# Two helices of a minibinder against a DUF6894 domain

## The target and its site

The target is a DUF6894 domain-containing protein from Sphingomonadales, and the sequence used here may be only one domain of it.

Target sequence: MARYNIELRTESRVSETLQVEKADLTELRIEVARFVGDLLKDHANQIWIDEDWRVDVTDQTGLILYVMQITATNSAATAPLRR

The binder is a 94-residue minibinder that meets the target through its helices 2 and 3.

Starting design: ESKFERAIRRGERLIRRAERRLPRRQREEYVKNLRKFLRLIRRVDQEIQQLEQLVAQGINAEKARQDIAVLENLGDKFMQQANEVEREIRQLLQ

Backbone model:
Amino acid sequence: MARYNIELRTESRVSETLQVEKADLTELRIEVARFVGDLLKDHANQIWIDEDWRVDVTDQTGLILYVMQITATNSAATAPLRR
Amino acid sequence: ESKFERAIRRGERLIRRAERRLPRRQREEYVKNLRKFLRLIRRVDQEIQQLEQLVAQGINAEKARQDIAVLENLGDKFMQQANEVEREIRQLLQ
């Protein structure tokens, strides 16, 4: 079992941190995905305002293991259709 | 000068060219998207530069090198996204 930190950073200064203990990095990545899913659900419109979210997964020494980047981008080619 | 700094300069030049040559309605969203990815590249590049200072000082150098490798991969993905938008802008300029 090892301890990890999951931290969301956004332009809007929404900052959320979760500590987890996992024995398996596959289980850790699943937990990260569930954490992000909950954030998207709870802040459903915010990703369109911020347009990008960065989630850093670090070990207890602060070493970055994984980074998840979520980007909401409008297609420029179809912008006239969305007026 | 890093590959990220070169990519940022290249993207900024293309933005200026698009702003001179294309009507605002045609270019507006493409330029917005490119600026977004260039901003993400710059953020990663700045983090890498800070970590490179730690390596040069011998402060947590192995950890810093590992963090740099992760961030370089992230920056490469942003560069791929920027390159796609740049191709679209160049098509409009033809």

The site is mixed in character. The target's strands and nearby loops offer charged residues of both signs: Arg9 and Arg54, alongside Glu11, Glu51, Asp52 and Asp56. A loop from Thr61 to Ile64 exposes backbone as well as the greasy side chains of Leu63 and Ile64, with Val67 just beyond. Toward the target's C-terminal end, Asn74 leads into a helix with small alanines, Ala76 and Ala79.

In the starting design, helix 2 ran from the alanines to the charged strands, while helix 3 covered the Leu63–Ile64 loop and Val67. Every structure and outcome described here is a structural model's prediction: likely, but not verified by experiment.

## Helix 3 over the Ile64 loop

The first candidate carried D67N, on helix 3. The predicted effect of D67N on binding was strongly favorable, and the edit was carried forward. Asp67 had packed against the target's Ile64 and hydrogen-bonded to its backbone. Asn67 kept both contacts and added a hydrogen bond to the backbone of Gly62. An uncharged amide probably suits this stretch of exposed backbone better than a carboxylate. Nearby, the binder's Lys63 also gained contacts with Thr61.

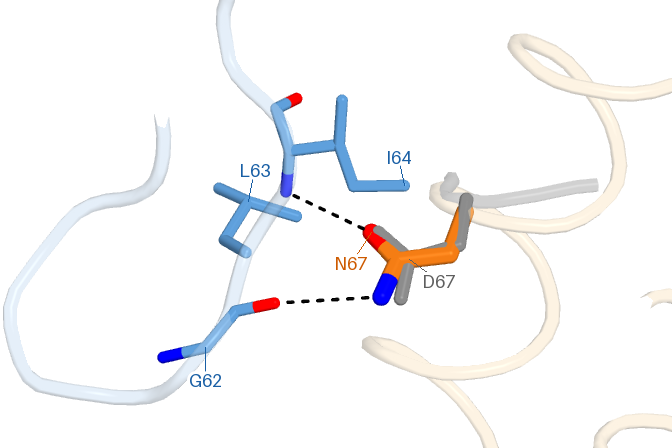
D67N in close-up, with the old side chain in gray, the new one in orange and the target's Gly62, Leu63 and Ile64 in blue. Here and below, any dashes link polar atoms that lie close in one sampled model; some don't hold up in repeat predictions, and the text doesn't count them.

The next candidate changed the same position again, with N67E. N67E likely disfavored complex formation, so Asn67 stayed. Glu67 still hydrogen-bonded to the backbone of Ile64 and now touched Leu63, but the bond to Gly62 was gone. The result fits the idea that a negative charge is unwelcome here.

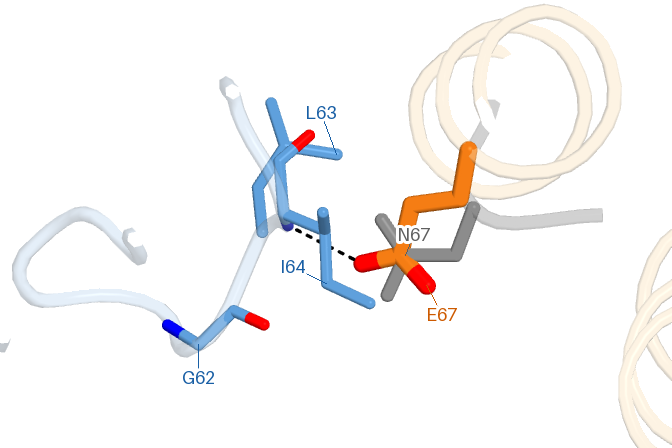
N67E in close-up, with the target's Gly62, Leu63 and Ile64.

## The facing sides of helices 2 and 3

F37R/L40A altered two helix 2 residues at once. The binder carrying F37R/L40A was predicted to underperform the best design so far, and it was dropped. Phe37 had packed on the target's Thr71 and Leu40 on Asp52. Arg37 formed a salt bridge with Asp52, while Ala40 had no steady contact. The new charge pair apparently did not repay the lost nonpolar bulk, though the two edits cannot be separated.

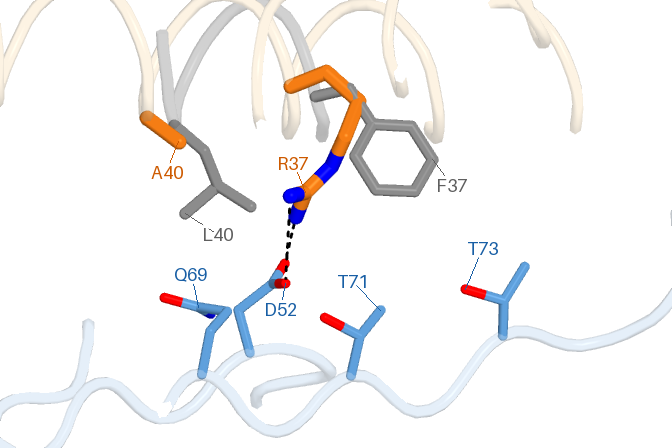
F37R/L40A in close-up, with the target's Asp52, Gln69, Thr71 and Thr73.

F78Y added a hydroxyl to an aromatic residue late in helix 3. Due to F78Y, the modelled interaction was essentially undisturbed, and the edit was not kept. Phe78 had packed on the target's Gln69, and Tyr78 did the same. The hydroxyl found no partner in this model, which may be why little changed.

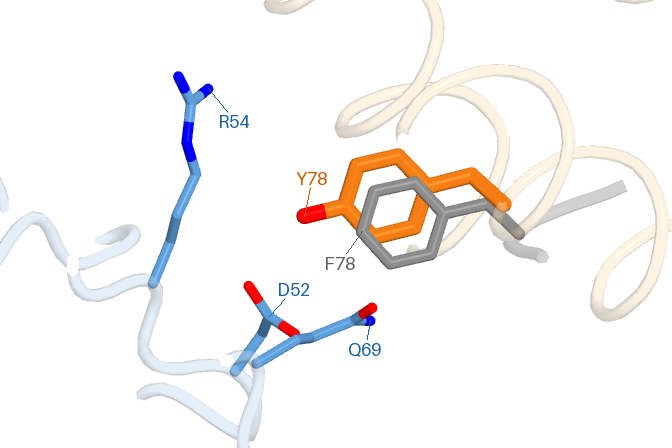
F78Y in close-up, with the target's Asp52, Arg54 and Gln69.

E47Q swapped a helix 2 carboxylate for its neutral amide. The predicted effect of E47Q on binding was strongly detrimental, and Glu47 was retained. Glu47 had formed salt bridges with the target's Arg9 and Arg54, despite lying near the like-charged Asp56. Gln47 kept only a hydrogen bond to Arg54. Losing the charge that answered two arginines is the likely reason.

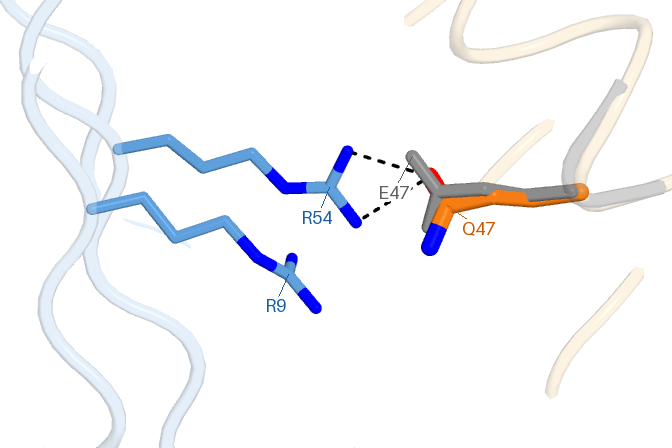
E47Q in close-up, with the target's Arg9 and Arg54.

R35Q removed a positive charge from helix 2. R35Q likely left complex formation unaffected, and the best design so far stood. Neither Arg35 nor Gln35 had a steady contact with the target, so a small effect is unsurprising.

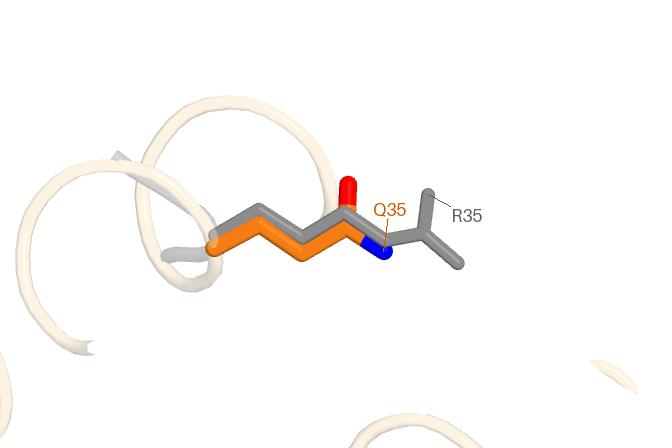
R35Q in close-up, where no target residue is close enough to be drawn.

## From the alanine helix to the charged strands

E29V placed a small nonpolar residue near the start of helix 2. The binder carrying E29V was predicted to underperform the best design so far, so Glu29 remained. Glu29 had hydrogen-bonded to the target's Asn74 and packed on Asn74, Ala76 and Ala79. Val29 touched only Ser75 and Ala76. The loss of a polar partner for Asn74 is a plausible cause.

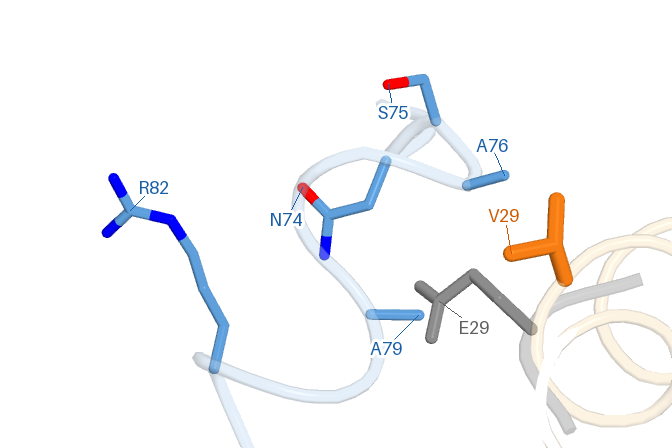
E29V in close-up, with the target's Asn74, Ser75, Ala76, Ala79 and Arg82.

L71F enlarged a helix 3 residue facing the loop. Due to L71F, the modelled interaction was undermined, and Leu71 stayed. Both side chains packed on the target's Ile64. With Phe71, however, the binder's Leu74 lost its contacts with Arg54 and Val67, and Glu29 lost its hydrogen bond to Asn74. The bulkier ring may have disturbed the packing around it.

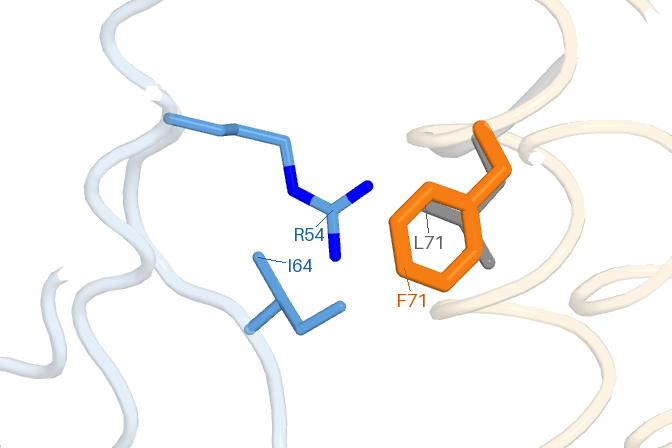
L71F in close-up, with the target's Arg54 and Ile64.

E29I returned to position 29 with a larger nonpolar side chain than valine. The predicted effect of E29I on binding was detrimental, and the edit was dropped. Ile29 reached Ser75, Ala76 and Ala79, recovering a contact that Val29 had missed, but it could not replace the hydrogen bond to Asn74. Extra nonpolar contact seemingly did not make up for the missing polar group.

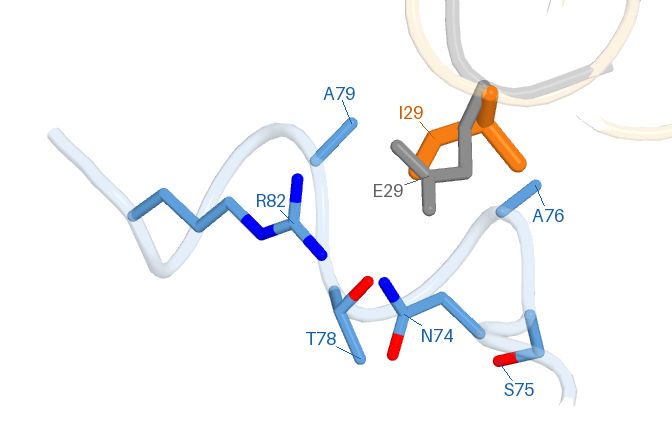
E29I in close-up, with the target's Asn74, Ser75, Ala76, Thr78, Ala79 and Arg82.

K32E reversed a charge on helix 2. K32E likely disfavored complex formation, and Lys32 was kept. Lys32 had formed a salt bridge with the target's Glu51, whereas Glu32 had no steady contact. Placing a second negative charge near Glu51 would be expected to repel rather than attract.

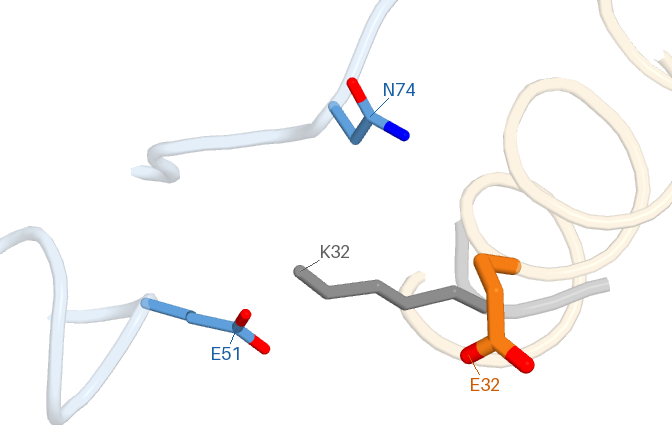
K32E in close-up, with the target's Glu51 and Asn74.

E47T tried a short, neutral side chain at position 47. The binder carrying E47T was predicted to fall far short of the best design so far, and Glu47 was retained once more. The model no longer settled on a dependable placement of the binder, so there are no new contacts to interpret. Threonine, like glutamine, lacks the charge that paired with Arg9 and Arg54.

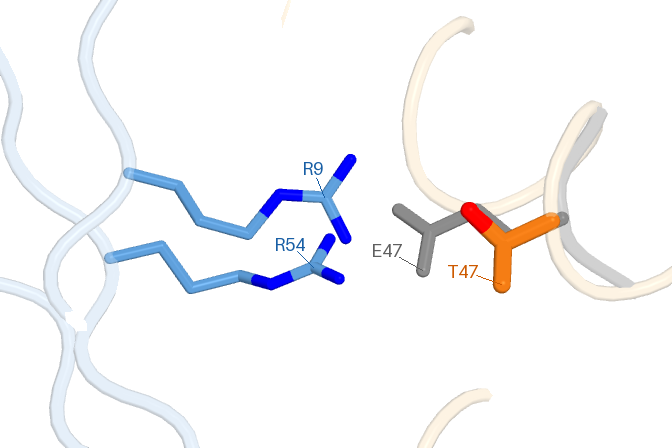
E47T in close-up, with the target's Arg9 and Arg54.

## Helix 3 from Lys63 to position 78

Q66L/F78Y paired a new nonpolar residue with the tyrosine already tried alone. Due to Q66L/F78Y, the modelled interaction was reinforced, and both edits were carried forward. Leu66 packed on the target's Leu63, as Gln66 had. Tyr78 still packed on Gln69 and now hydrogen-bonded to Asp52. Since F78Y alone had changed little, leucine facing leucine may have helped, but Q66L was never tested by itself.

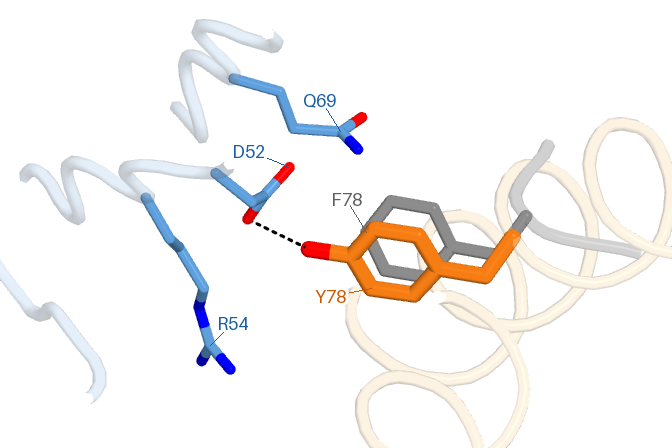
F78Y, from the candidate carrying Q66L/F78Y, in close-up with the target's Asp52, Arg54 and Gln69.

R39G/L71Y changed one residue on each helix. The predicted effect of R39G/L71Y on binding was detrimental, and neither edit was kept. Arg39 had formed a salt bridge with the target's Glu11, which Gly39 could not replace. Tyr71 still packed on Ile64, as Leu71 had. The lost charge pair is a likely contributor, but the share of each edit is unknown.

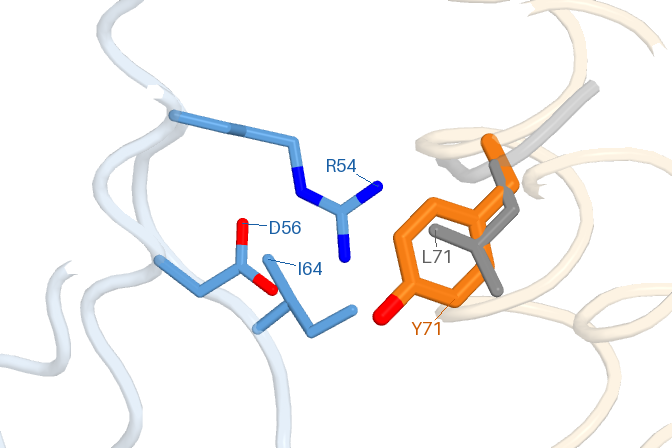
L71Y, from the candidate carrying R39G/L71Y, in close-up with the target's Arg54, Asp56 and Ile64.

L74V trimmed a nonpolar residue on helix 3. L74V likely favored complex formation, and it was carried forward. Leu74 had packed on the target's Arg54, Val67 and Gln69, while Val74 touched only Val67. Elsewhere, the binder's Phe37 gained contact with Thr71, Leu40 with Glu11, and Tyr78 with Asp52. The smaller side chain may have let the surrounding residues settle closer.

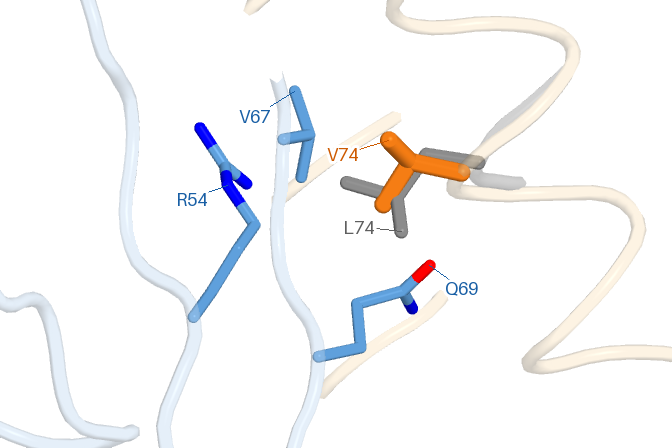
L74V in close-up, with the target's Arg54, Val67 and Gln69.

K63Q replaced a charged helix 3 residue with a neutral polar one. The binder carrying K63Q was predicted to match the best design so far, and Lys63 stayed. Both side chains hydrogen-bonded to the backbone of the target's Thr61 and packed on Leu63. That shared polar reach probably matters more than the charge.

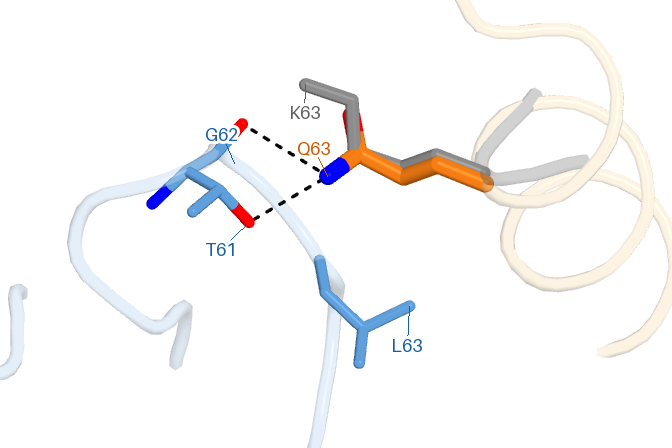
K63Q in close-up, with the target's Thr61, Gly62 and Leu63.

E29W/K63T altered both ends of the contact surface. Due to E29W/K63T, the modelled interaction was severely undermined, and both edits were dropped. Trp29 packed on Asn74, Ser75 and Ala76 and hydrogen-bonded to the backbone of Asn74. Thr63 kept Leu63 but lost the hydrogen bond to Thr61, perhaps because it is shorter. The contacts do not explain so large a drop, nor show which edit drove it.

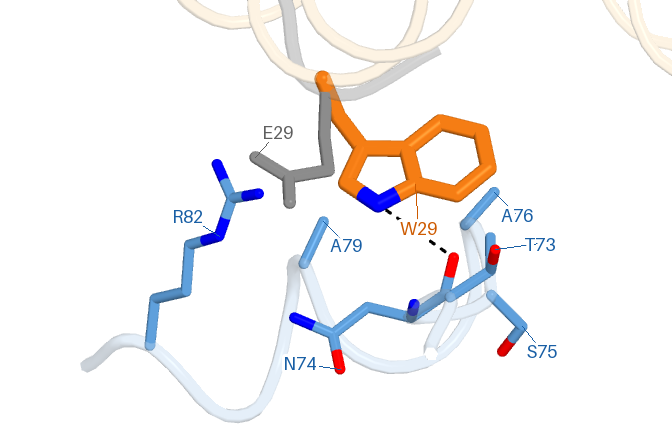
E29W, from the candidate carrying E29W/K63T, in close-up with the target's Thr73, Asn74, Ser75, Ala76, Ala79 and Arg82.

L71F was tried again, now beside Val74. The predicted effect of L71F on binding was again detrimental, and Leu71 was retained. Phe71 packed on Ile64 as before, but the binder's Leu40 and Arg43 lost contact with Glu11. Even with a smaller neighbor, the larger ring seems to fit poorly.

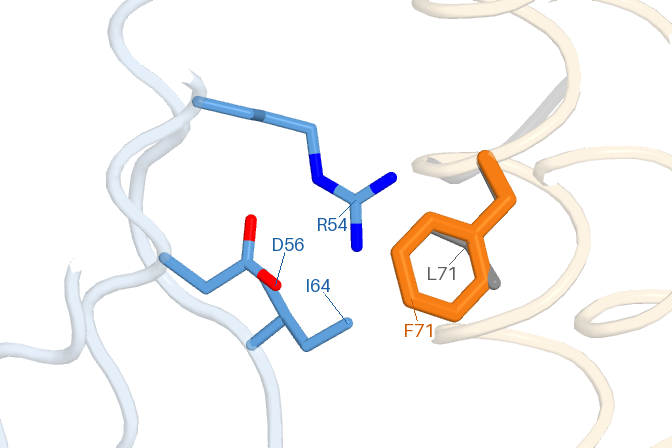
L71F in close-up beside Val74, with the target's Arg54, Asp56 and Ile64.

## The assembled interface

The overall best design carries D67N, Q66L, F78Y and L74V, and is predicted to bind far better than the starting design.

Final design: ESKFERAIRRGERLIRRAERRLPRRQREEYVKNLRKFLRLIRRVDQEIQQLEQLVAQGINAEKARLNIAVLENVGDKYMQQANEVEREIRQLLQ

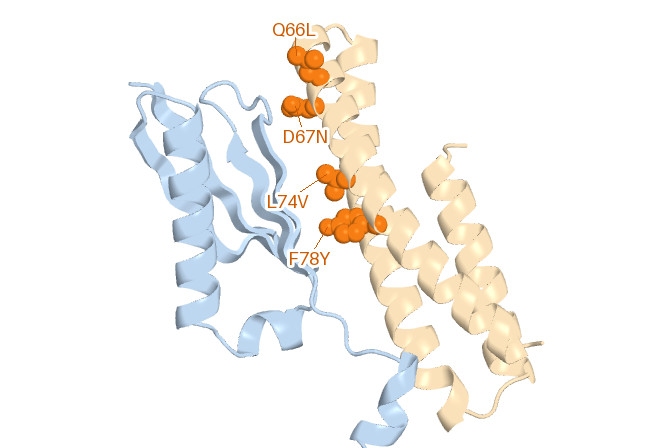
The whole final complex, with the target in pale blue, the binder in pale orange and the side chains that differ from the start as orange spheres.

## What this target wants from a binder

On helix 2, the predictions favor charges that answer the target's own. Position 47 needs a carboxylate for Arg54 and, in some models, Arg9; both neutral replacements cost a great deal. Position 32 favors lysine opposite Glu51. Arginine at 39 pairs with Glu11, although its loss was tested only alongside L71Y. Glutamate is also favored at 29: valine and isoleucine were worse, and tryptophan failed badly in company with K63T.

On helix 3, position 67 favors a neutral amide that can hydrogen-bond to the loop backbone, and both acids fared worse. Position 63 accepts lysine or glutamine. Position 71 favors leucine against Ile64 over a bulky aromatic, and position 74 favors valine over leucine against Val67. Leucine at 66 with tyrosine at 78 is favored as a pair.

Phe37 and Leu40 are best left nonpolar, though they were changed only together. Position 35, which makes no steady contact, tolerated a neutral residue. Above all, the predictions advise against removing the charge at 47, reversing the one at 32, or putting an acid at 67.